# Side-chain substitutions in a minibinder against RspR

The site on RspR, an HTH-type transcriptional repressor from Actinomycetes, posed a problem of mixed chemistry. A binder had to accommodate exposed loop backbone, acidic side chains and arginines alongside a nonpolar patch, all on one surface.

Target sequence: MADPGTQPTARADVTAHIRTAILNGEFAPHQRLIEADLTDQFGASRAAVRTALLTLSGEGLIERLPNRGARVRAISVEEAVEIVEVRVRLESLVARKAAEAVTDEEAAELEELRERIQSAVAASDLGTYAATHQELDRTVRRISRHATATQLLERLQAQSARHQFRLGFLPGRAATSAPEHIAIIDAIIARDPDAAEAATRAHLEGVLTLLRTLG

Starting binder, a 92-residue helical design: MSEELTEEELEEREEAIKKIEKQRKKLAKMVRDLFEISGNEFIKKFLFQKINDHFEKVAESGFKEEGQKEAKEKFKEIEKLIKKYKKQAEEQ

A model of the two together, with the target as the first chain:
């Protein structure tokens, strides 16, 4: 008798589980991905795992190897810098578009995120701060209604997530970056596209400066 | 550059790689076990990042003896840190 608690959900979404393991660092840069290990860990069929690996390869998170292997793609600090240089342009465009398009209801969402950022930093709750920052990024992109930039940014951020997460552990980073995020929020709520673009660029140039110290 | 490890040196490197990968898998399992107790996503990410930073340094050294010694010391340090968080999670 099949155990209904062991598989339908995990097997139906194994791509998302592997993606999360890569983004969380559970699967390390350069780590070889062995189907048998993945089927055991995620309770999925080999066919589902193979399909997941093809999808993740298309997303740029793993690479296929000669002789039918796969491994987690390693992004150098230099490549991460290049990715953020592109992100400066795309995120600035997205912020500008968000300031142009924001509704009163969406502005209220941003105000709530602003308050959560302030509360998390005041409580030294880095987990909530990181999660709220990710929610802010998704929210600004949705408000911008710029599907093309959103798709490109999701791919680019997934590839560089490890390096950006490392920055979050630098002493004082949350205290420095929180005002930068709040400046972006405030500019969008004020419906000031030039300020939103400038605040976003200033924040990401700071990210570039910090990334270069990691090399 | 197409070199230049001798056949013996290649075998030693492959064995060092296997040993380091086994250590990484052990730490990764400990972090997963901790997460099952704590439910704390931030600590999970933090510990995986520490594991990955350390073993990336070992890989950059070419798996040489000095890198392997540092890896053993850091393995114990990370193992101790995971056990500390596990004890804290169990005491809540």
């Amino acid at each position: 008798m099949a155990d209904p608690g062991t598989q339908p959900t995990a097997r139906a979404d194994v791509t998302a589980h592997i993606r999360t393991a890569i983004l969380n660092g559970e699967f390390a840069p350069h780590q070889r991905l062995i189907e048998a290990d993945l089927t055991d860990q995620f309770g999925a069929s080999r066919a589902a795992v193979r399909t997941a690996l093809l999808t993740l390869s298309g997303e740029g998170l793993i690479e296929r190897l000669p002789n039918r292997g796969a491994r987690v793609r390693a992004i150098s600090v230099e490549e991460a810098v290049e990715i953020v240089e592109v992100r400066v342009r795309l995120e600035s465009l997205v912020a500008r578009k968000a300031a142009e398009a924001v509704t009163d209801e969406e502005a209220a969402e941003l105000e709530e995120l602003r308050e959560r950022i302030q509360s998390a930093v005041a409580a030294s709750d880095l987990g909530t701060y990181a999660a709220t920052h990710q929610e802010l990024d998704r929210t600004v992109r949705r408000i911008s209604r710029h599907a093309t930039a959103t798709q490109l940014l999701e791919r680019l951020q997934a590839q560089s997530a490890r390096h950006q997460f490392r920055l979050g552990f630098l002493p004082g980073r949350a205290a420095t970056s929180a005002p930068e995020h709040i400046a972006i929020i405030d500019a969008i709520i004020a419906r000031d596209p030039d300020a939103a673009e400038a605040a976003t660029r200033a924040h990401l140039e700071g990210v570039l400066t910090l990334l270069r110290t990691l090399g | 550059m197409s070199e230049e490890l001798t056949e013996e040196e290649l075998e030693e490197r492959e064995e060092a790689i296997k040993k380091i990968e086994k250590q990484r898998k052990k730490l990764a399992k400990m972090v997963r076990d901790l997460f099952e107790i704590s439910g704390n996503e931030f600590i999970k990410k933090f510990l995986f990042q520490k594991i990955n930073d350390h073993f990336e340094k070992v890989a950059e050294s070419g798996f040489k003896e000095e890198g392997q010694k540092e890896a053993k010391e850091k393995f114990k340090e990370i193992e101790k840190l995971i056990k500390k968080y596990k004890k804290q999670a169990e005491e809540q």

All structures and binding outcomes here were computed rather than measured. Each trial was made on, and compared with, the best design so far.

## Trial 1: alanine in place of Glu56

On this prediction, alanine in place of Glu56 would make binding weaker. The glutamate, on the binder's second helix, had formed a salt bridge with target Arg162, which a methyl group cannot do. The variant had no reliable docked position and was dropped.

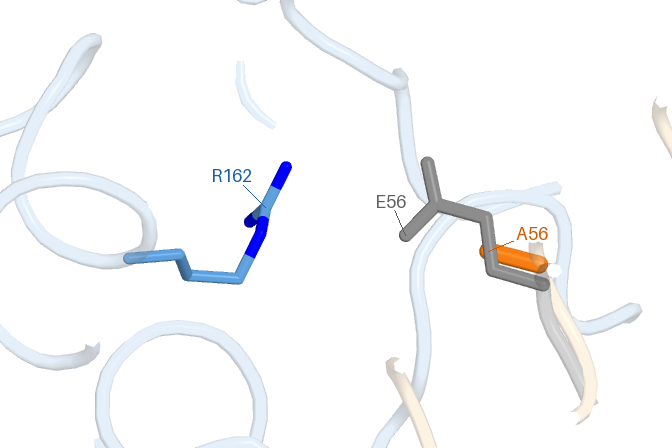
Alanine in place of Glu56 near target Arg162, with the old side chain gray, the new one orange and the target blue. The close-ups each come from a single predicted structure, whose polar contacts are dashed; the text counts only contacts that most of the models share.

## Trial 2: glutamine in place of Asn52

Glutamine in place of Asn52 likely disfavored complex formation. This second-helix asparagine had hydrogen-bonded to the backbone of target Gly25 and rested against target Ala28 and Pro29. The variant's placement was uncertain, perhaps because an extra methylene pushed the amide out of register.

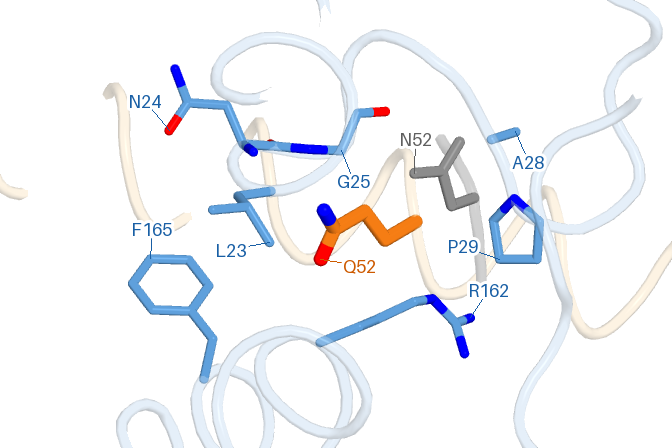
Glutamine in place of Asn52, overlaid on the earlier pose near target Gly25, Ala28 and Pro29.

## Trial 3: leucine in place of Phe42

With leucine in place of Phe42, the modelled complex formed less readily. The second-helix ring had lain against target Leu126, Gly127 and Phe169. Leucine, though nonpolar, may have covered this patch less well, and no dependable pose emerged.

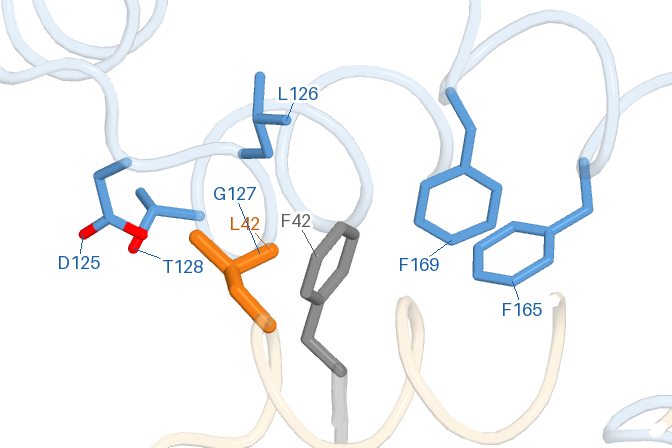
Leucine in place of Phe42, overlaid on the earlier pose near target Leu126, Gly127 and Phe169.

## Trial 4: glutamine in place of Phe48

Given glutamine in place of Phe48, the target was predicted to find the binder a looser partner. The second-helix phenylalanine had covered target Gly25 and Glu26. Docking became uncertain, suggesting that a flexible amide was a poor replacement for a flat ring.

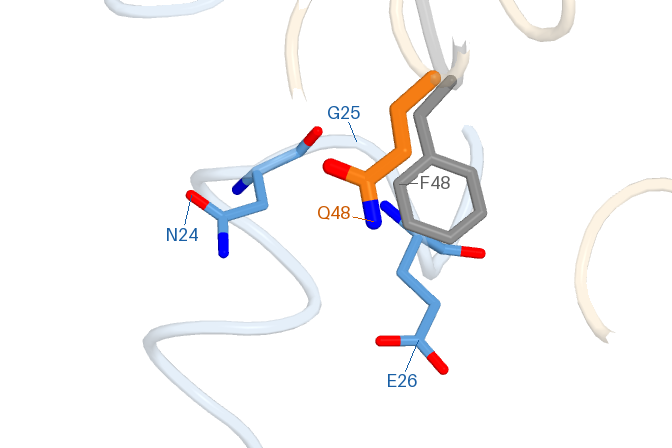
Glutamine in place of Phe48, overlaid on the earlier pose near target Asn24, Gly25 and Glu26.

## Trial 5: lysine in place of Gln49

Lysine in place of Gln49 was predicted to weaken binding. The second-helix glutamine had sat against target Arg162 and Arg166, where a positive charge was plausibly repelled. The variant could not be placed reliably, and the starting design stood.

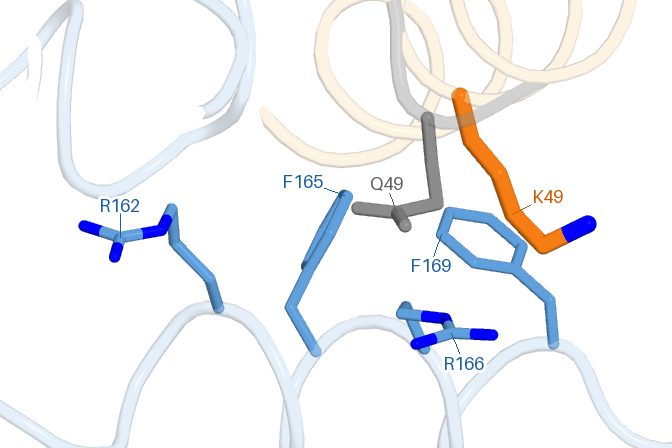
Lysine in place of Gln49 near target Arg162, Phe165, Arg166 and Phe169.

## Trial 6: valine in place of Lys86

Valine in place of Lys86 likely favored complex formation, by a large margin. Neither residue, on the third helix, made a lasting target contact. Elsewhere, binder Arg24 gained hydrogen bonds to target Gln31 and the backbone of target Glu26, binder Phe55 met target Ala28, and binder Lys45 left target Asn24. The effect was presumably indirect, perhaps through helix packing. Val86 was carried forward.

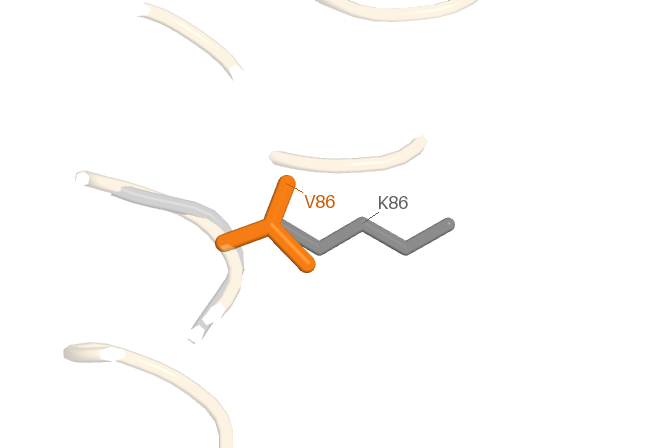
Valine in place of Lys86, with no target residue close enough to be drawn.

## Trial 7: asparagine in place of Glu56

With asparagine in place of Glu56, the computed complex formed far less readily. The glutamate had by now lain against target Pro29 and His30 while pairing with Arg162. No trustworthy pose remained, and, as with alanine, the missing charge was a probable cause.

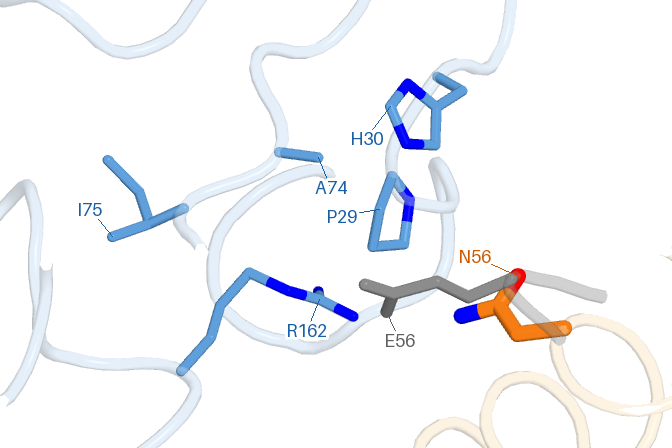
Asparagine in place of Glu56 near target Pro29, His30 and Arg162.

## Trial 8: threonine in place of Phe46

With threonine in place of Phe46, the target was expected to find the binder a tighter partner. Both side chains, on the second helix, packed against target Phe169. A ring was apparently unnecessary here, although the contacts did not explain the gain. Thr46 was kept.

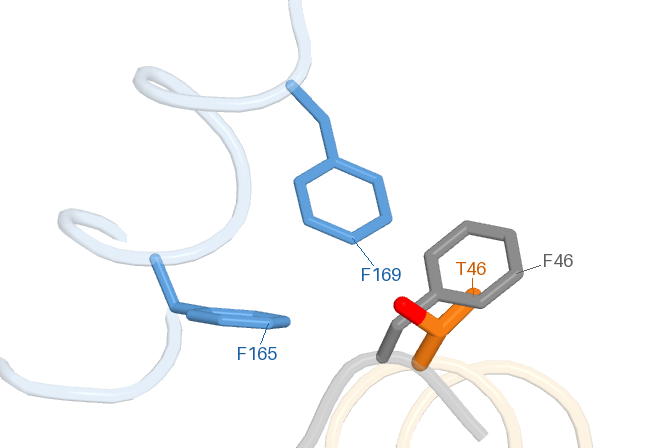
Threonine in place of Phe46 near target Phe165 and Phe169.

## Trial 9: serine in place of Asn52

On this prediction, serine in place of Asn52 would make binding much weaker. The asparagine had bonded to the backbone of target Gly25 and touched target Ala28, whereas the variant found no settled position. Serine may have been too short, just as glutamine may have been too long.

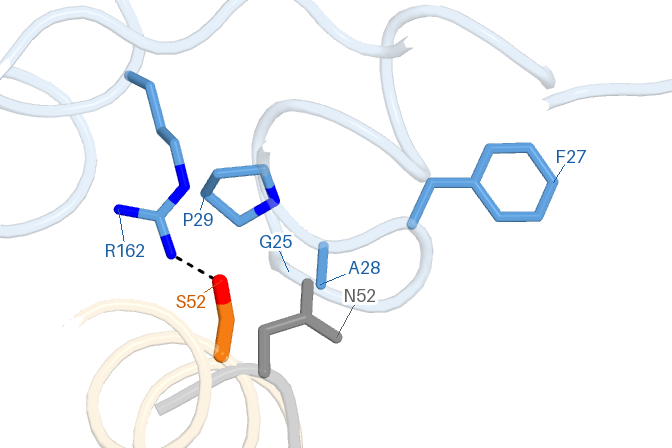
Serine in place of Asn52 near target Gly25, Ala28 and Pro29.

## Trial 10: asparagine in place of Phe48

Asparagine in place of Phe48 likely disfavored complex formation strongly. The ring had spanned target Asn24, Gly25 and Glu26, and without it the pose was unresolved. A second polar replacement thus pointed to the value of a broad nonpolar face here.

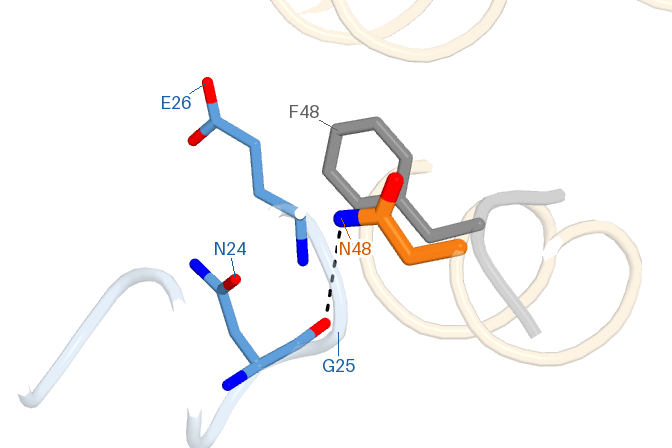
Asparagine in place of Phe48 near target Asn24, Gly25 and Glu26.

## Trial 11: valine in place of Lys25, methionines in place of Phe42 and Thr46

With these three substitutions, the modelled complex formed far less readily. Binder Lys25, on the first helix, had paired with target Asp37. Binder Phe42 had contacted target Leu126, Gly127, Phe165 and Phe169, and binder Thr46 had also met Phe169. The variant docked unconvincingly. Losing either the charge or the ring could have mattered, but no single cause was isolated.

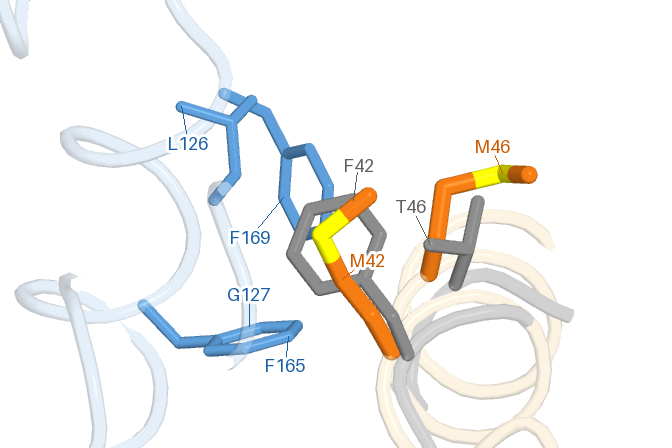
Methionines in place of Phe42 and Thr46 near target Leu126, Gly127, Phe165 and Phe169.

## Trial 12: arginine in place of Lys45

Given arginine in place of Lys45, the target was predicted to find the binder an essentially unchanged partner. Both long cationic side chains reached from the second helix to target Phe165 and seemed interchangeable. The best design so far retained lysine.

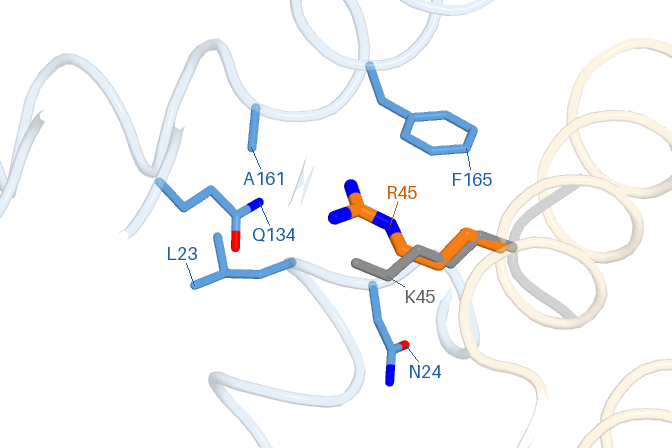
Arginine in place of Lys45 near target Asn24 and Phe165.

## Trial 13: leucine in place of Ala28, alanine in place of Lys44, aspartate in place of Asn52

Together, these substitutions were predicted to make binding much weaker. Binder Ala28 and Lys44 had only grazed target Glu26 and Asn24, respectively, while binder Asn52 had bonded to the backbone of target Gly25. No credible pose was found. Aspartate lacks asparagine's hydrogen-bond donor, making it a suspect, though it was not tested alone.

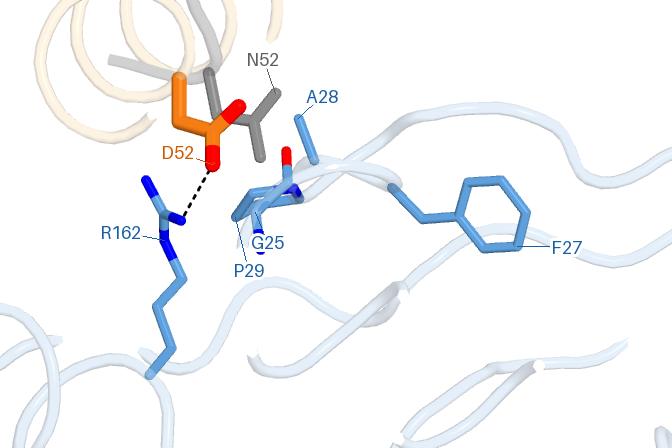
Aspartate in place of Asn52 near target Gly25, Ala28 and Pro29.

## Trial 14: isoleucine in place of Ala28

Isoleucine in place of binder Ala28 likely left complex formation about unaffected. The first-helix alanine had brushed target Glu26, and isoleucine merely skimmed target Gly25 as well. The added bulk apparently found little to grip and was not adopted.

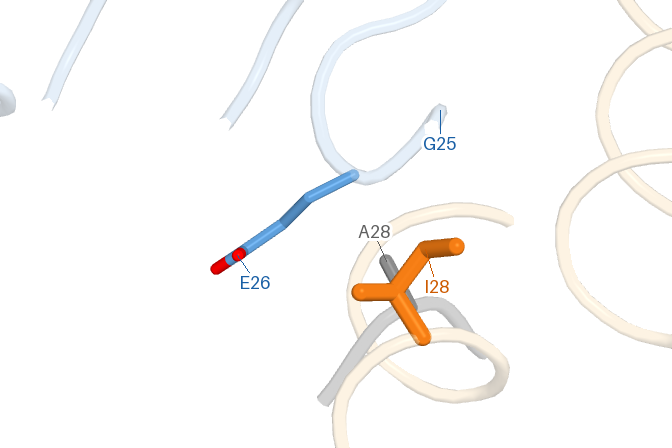
Isoleucine in place of binder Ala28 near target Gly25 and Glu26.

## Trial 15: tyrosines in place of Ile17 and Phe42, arginine in place of Lys45

Upon these substitutions, the computed complex formed more readily. First-helix Ile17 had scarcely reached target Arg32, whereas Tyr17 packed against it and hydrogen-bonded to its backbone. Binder Tyr42 retained target Leu126, Gly127 and Phe169 but not Phe165, which binder Arg45 contacted as lysine had. Binder Arg24 shifted its packing from target Ala28 to Gln31, and binder Glu21 lost its salt bridge with target Arg32.

Arginine alone had made little difference, so the tyrosines were the likelier contributors, though neither was isolated. All three substitutions were carried forward.

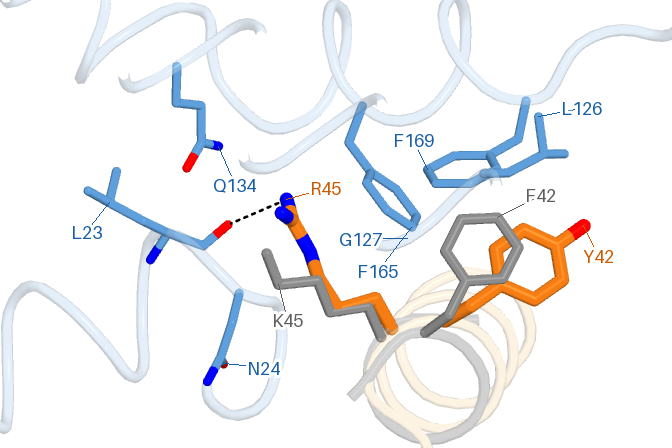
Tyrosine in place of Phe42 and arginine in place of Lys45 near target Leu126, Gly127, Phe165 and Phe169.

## Trial 16: lysine in place of Arg45, leucine in place of Asp53, asparagine in place of Glu56

With these substitutions, the target was expected to find the binder a looser partner. Binder Lys45 still met target Phe165. Second-helix Asp53 had formed salt bridges with target Arg162 and Arg166, but leucine held no stable contact. Binder Asn56 stayed against target Pro29 and His30 without pairing with Arg162. Removing both acids probably accounted for the decline.

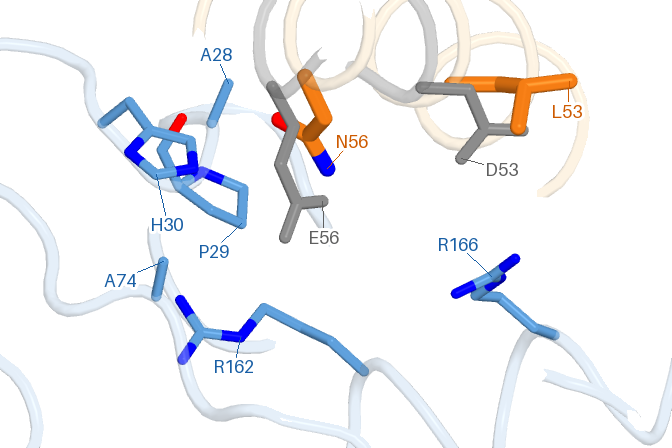
Leucine in place of Asp53 and asparagine in place of Glu56 near target Pro29, His30, Arg162 and Arg166.

## Trial 17: asparagine in place of Phe48

On this prediction, asparagine in place of Phe48 would make binding weaker in the updated design too. This time a pose held: asparagine hydrogen-bonded to the backbone of target Asn24 and touched Gly25, but lost the ring's contact with Glu26. Binder Arg32 also stopped packing against target Glu26, while binder Arg24 regained target Ala28. The new bond apparently did not repay the lost coverage.

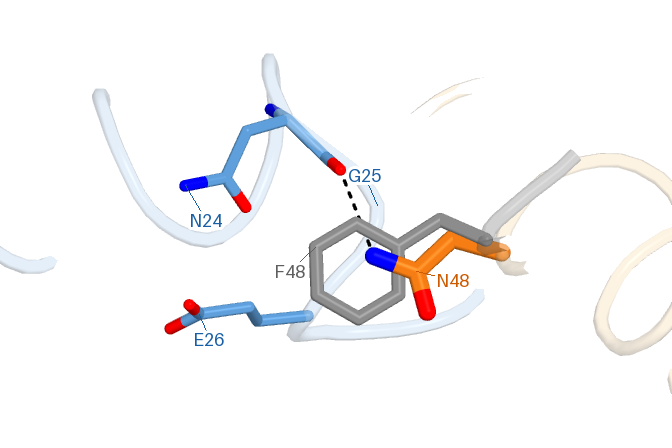
Asparagine in place of Phe48 near target Asn24, Gly25 and Glu26.

## Trial 18: tryptophans in place of Glu14 and Tyr17, isoleucine in place of Phe55

These substitutions likely disfavored complex formation strongly. On the first helix, Trp14 traded glutamate's salt bridge with target Arg32 for packing, and Trp17 lay against target His30 and Gln31 without tyrosine's backbone bond. Second-helix Phe55 had covered target Ala28, His30 and Gln31, but isoleucine only brushed Ala28 and Pro29.

New contacts elsewhere included a salt bridge from binder Glu11 to target Arg68, while losses included that from binder Lys25 to target Asp37. The cost could not be assigned to one substitution.

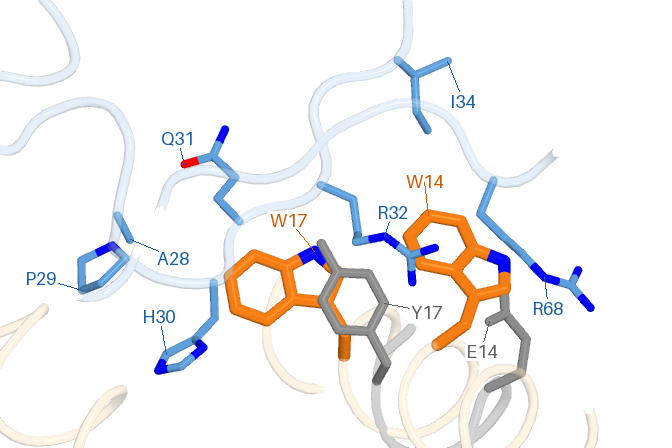
Tryptophans in place of Glu14 and Tyr17 near target His30, Gln31 and Arg32.

## The final design and what the target wanted

The best design overall came from trial 15 and carried Tyr17, Tyr42, Arg45, Thr46 and Val86. It was predicted to bind far better than the start, with a confidently modelled interface.

Final sequence: MSEELTEEELEEREEAYKKIEKQRKKLAKMVRDLFEISGNEYIKRTLFQKINDHFEKVAESGFKEEGQKEAKEKFKEIEKLIKKYVKQAEEQ

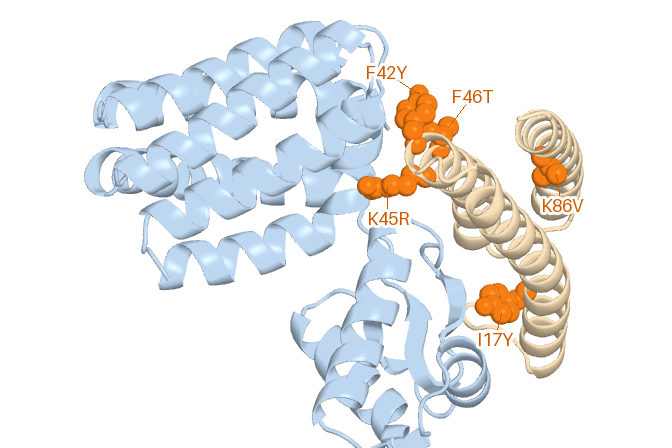
The final complex, with the target pale blue, the binder pale orange and side chains that differ from the start as orange spheres.

The predictions favored a second helix with asparagine at 52 for the backbone of target Gly25, acids at 53 and 56 facing the target's arginines, and aromatic rings at 42 and 48 for the nonpolar patch and the loop. Lysine or arginine served at 45, and threonine outperformed phenylalanine at 46. Valine at 86 helped without touching the target.

Support for binder Glu14 and Tyr17 at target Arg32, binder Lys25 at target Asp37, and binder Phe55 over target Ala28, His30 and Gln31 came only from combined substitutions. The predictions argued against a positive charge at 49, neutral residues at 56, polar amides at 48, leucine at 42, and lengthening or shortening the side chain at 52.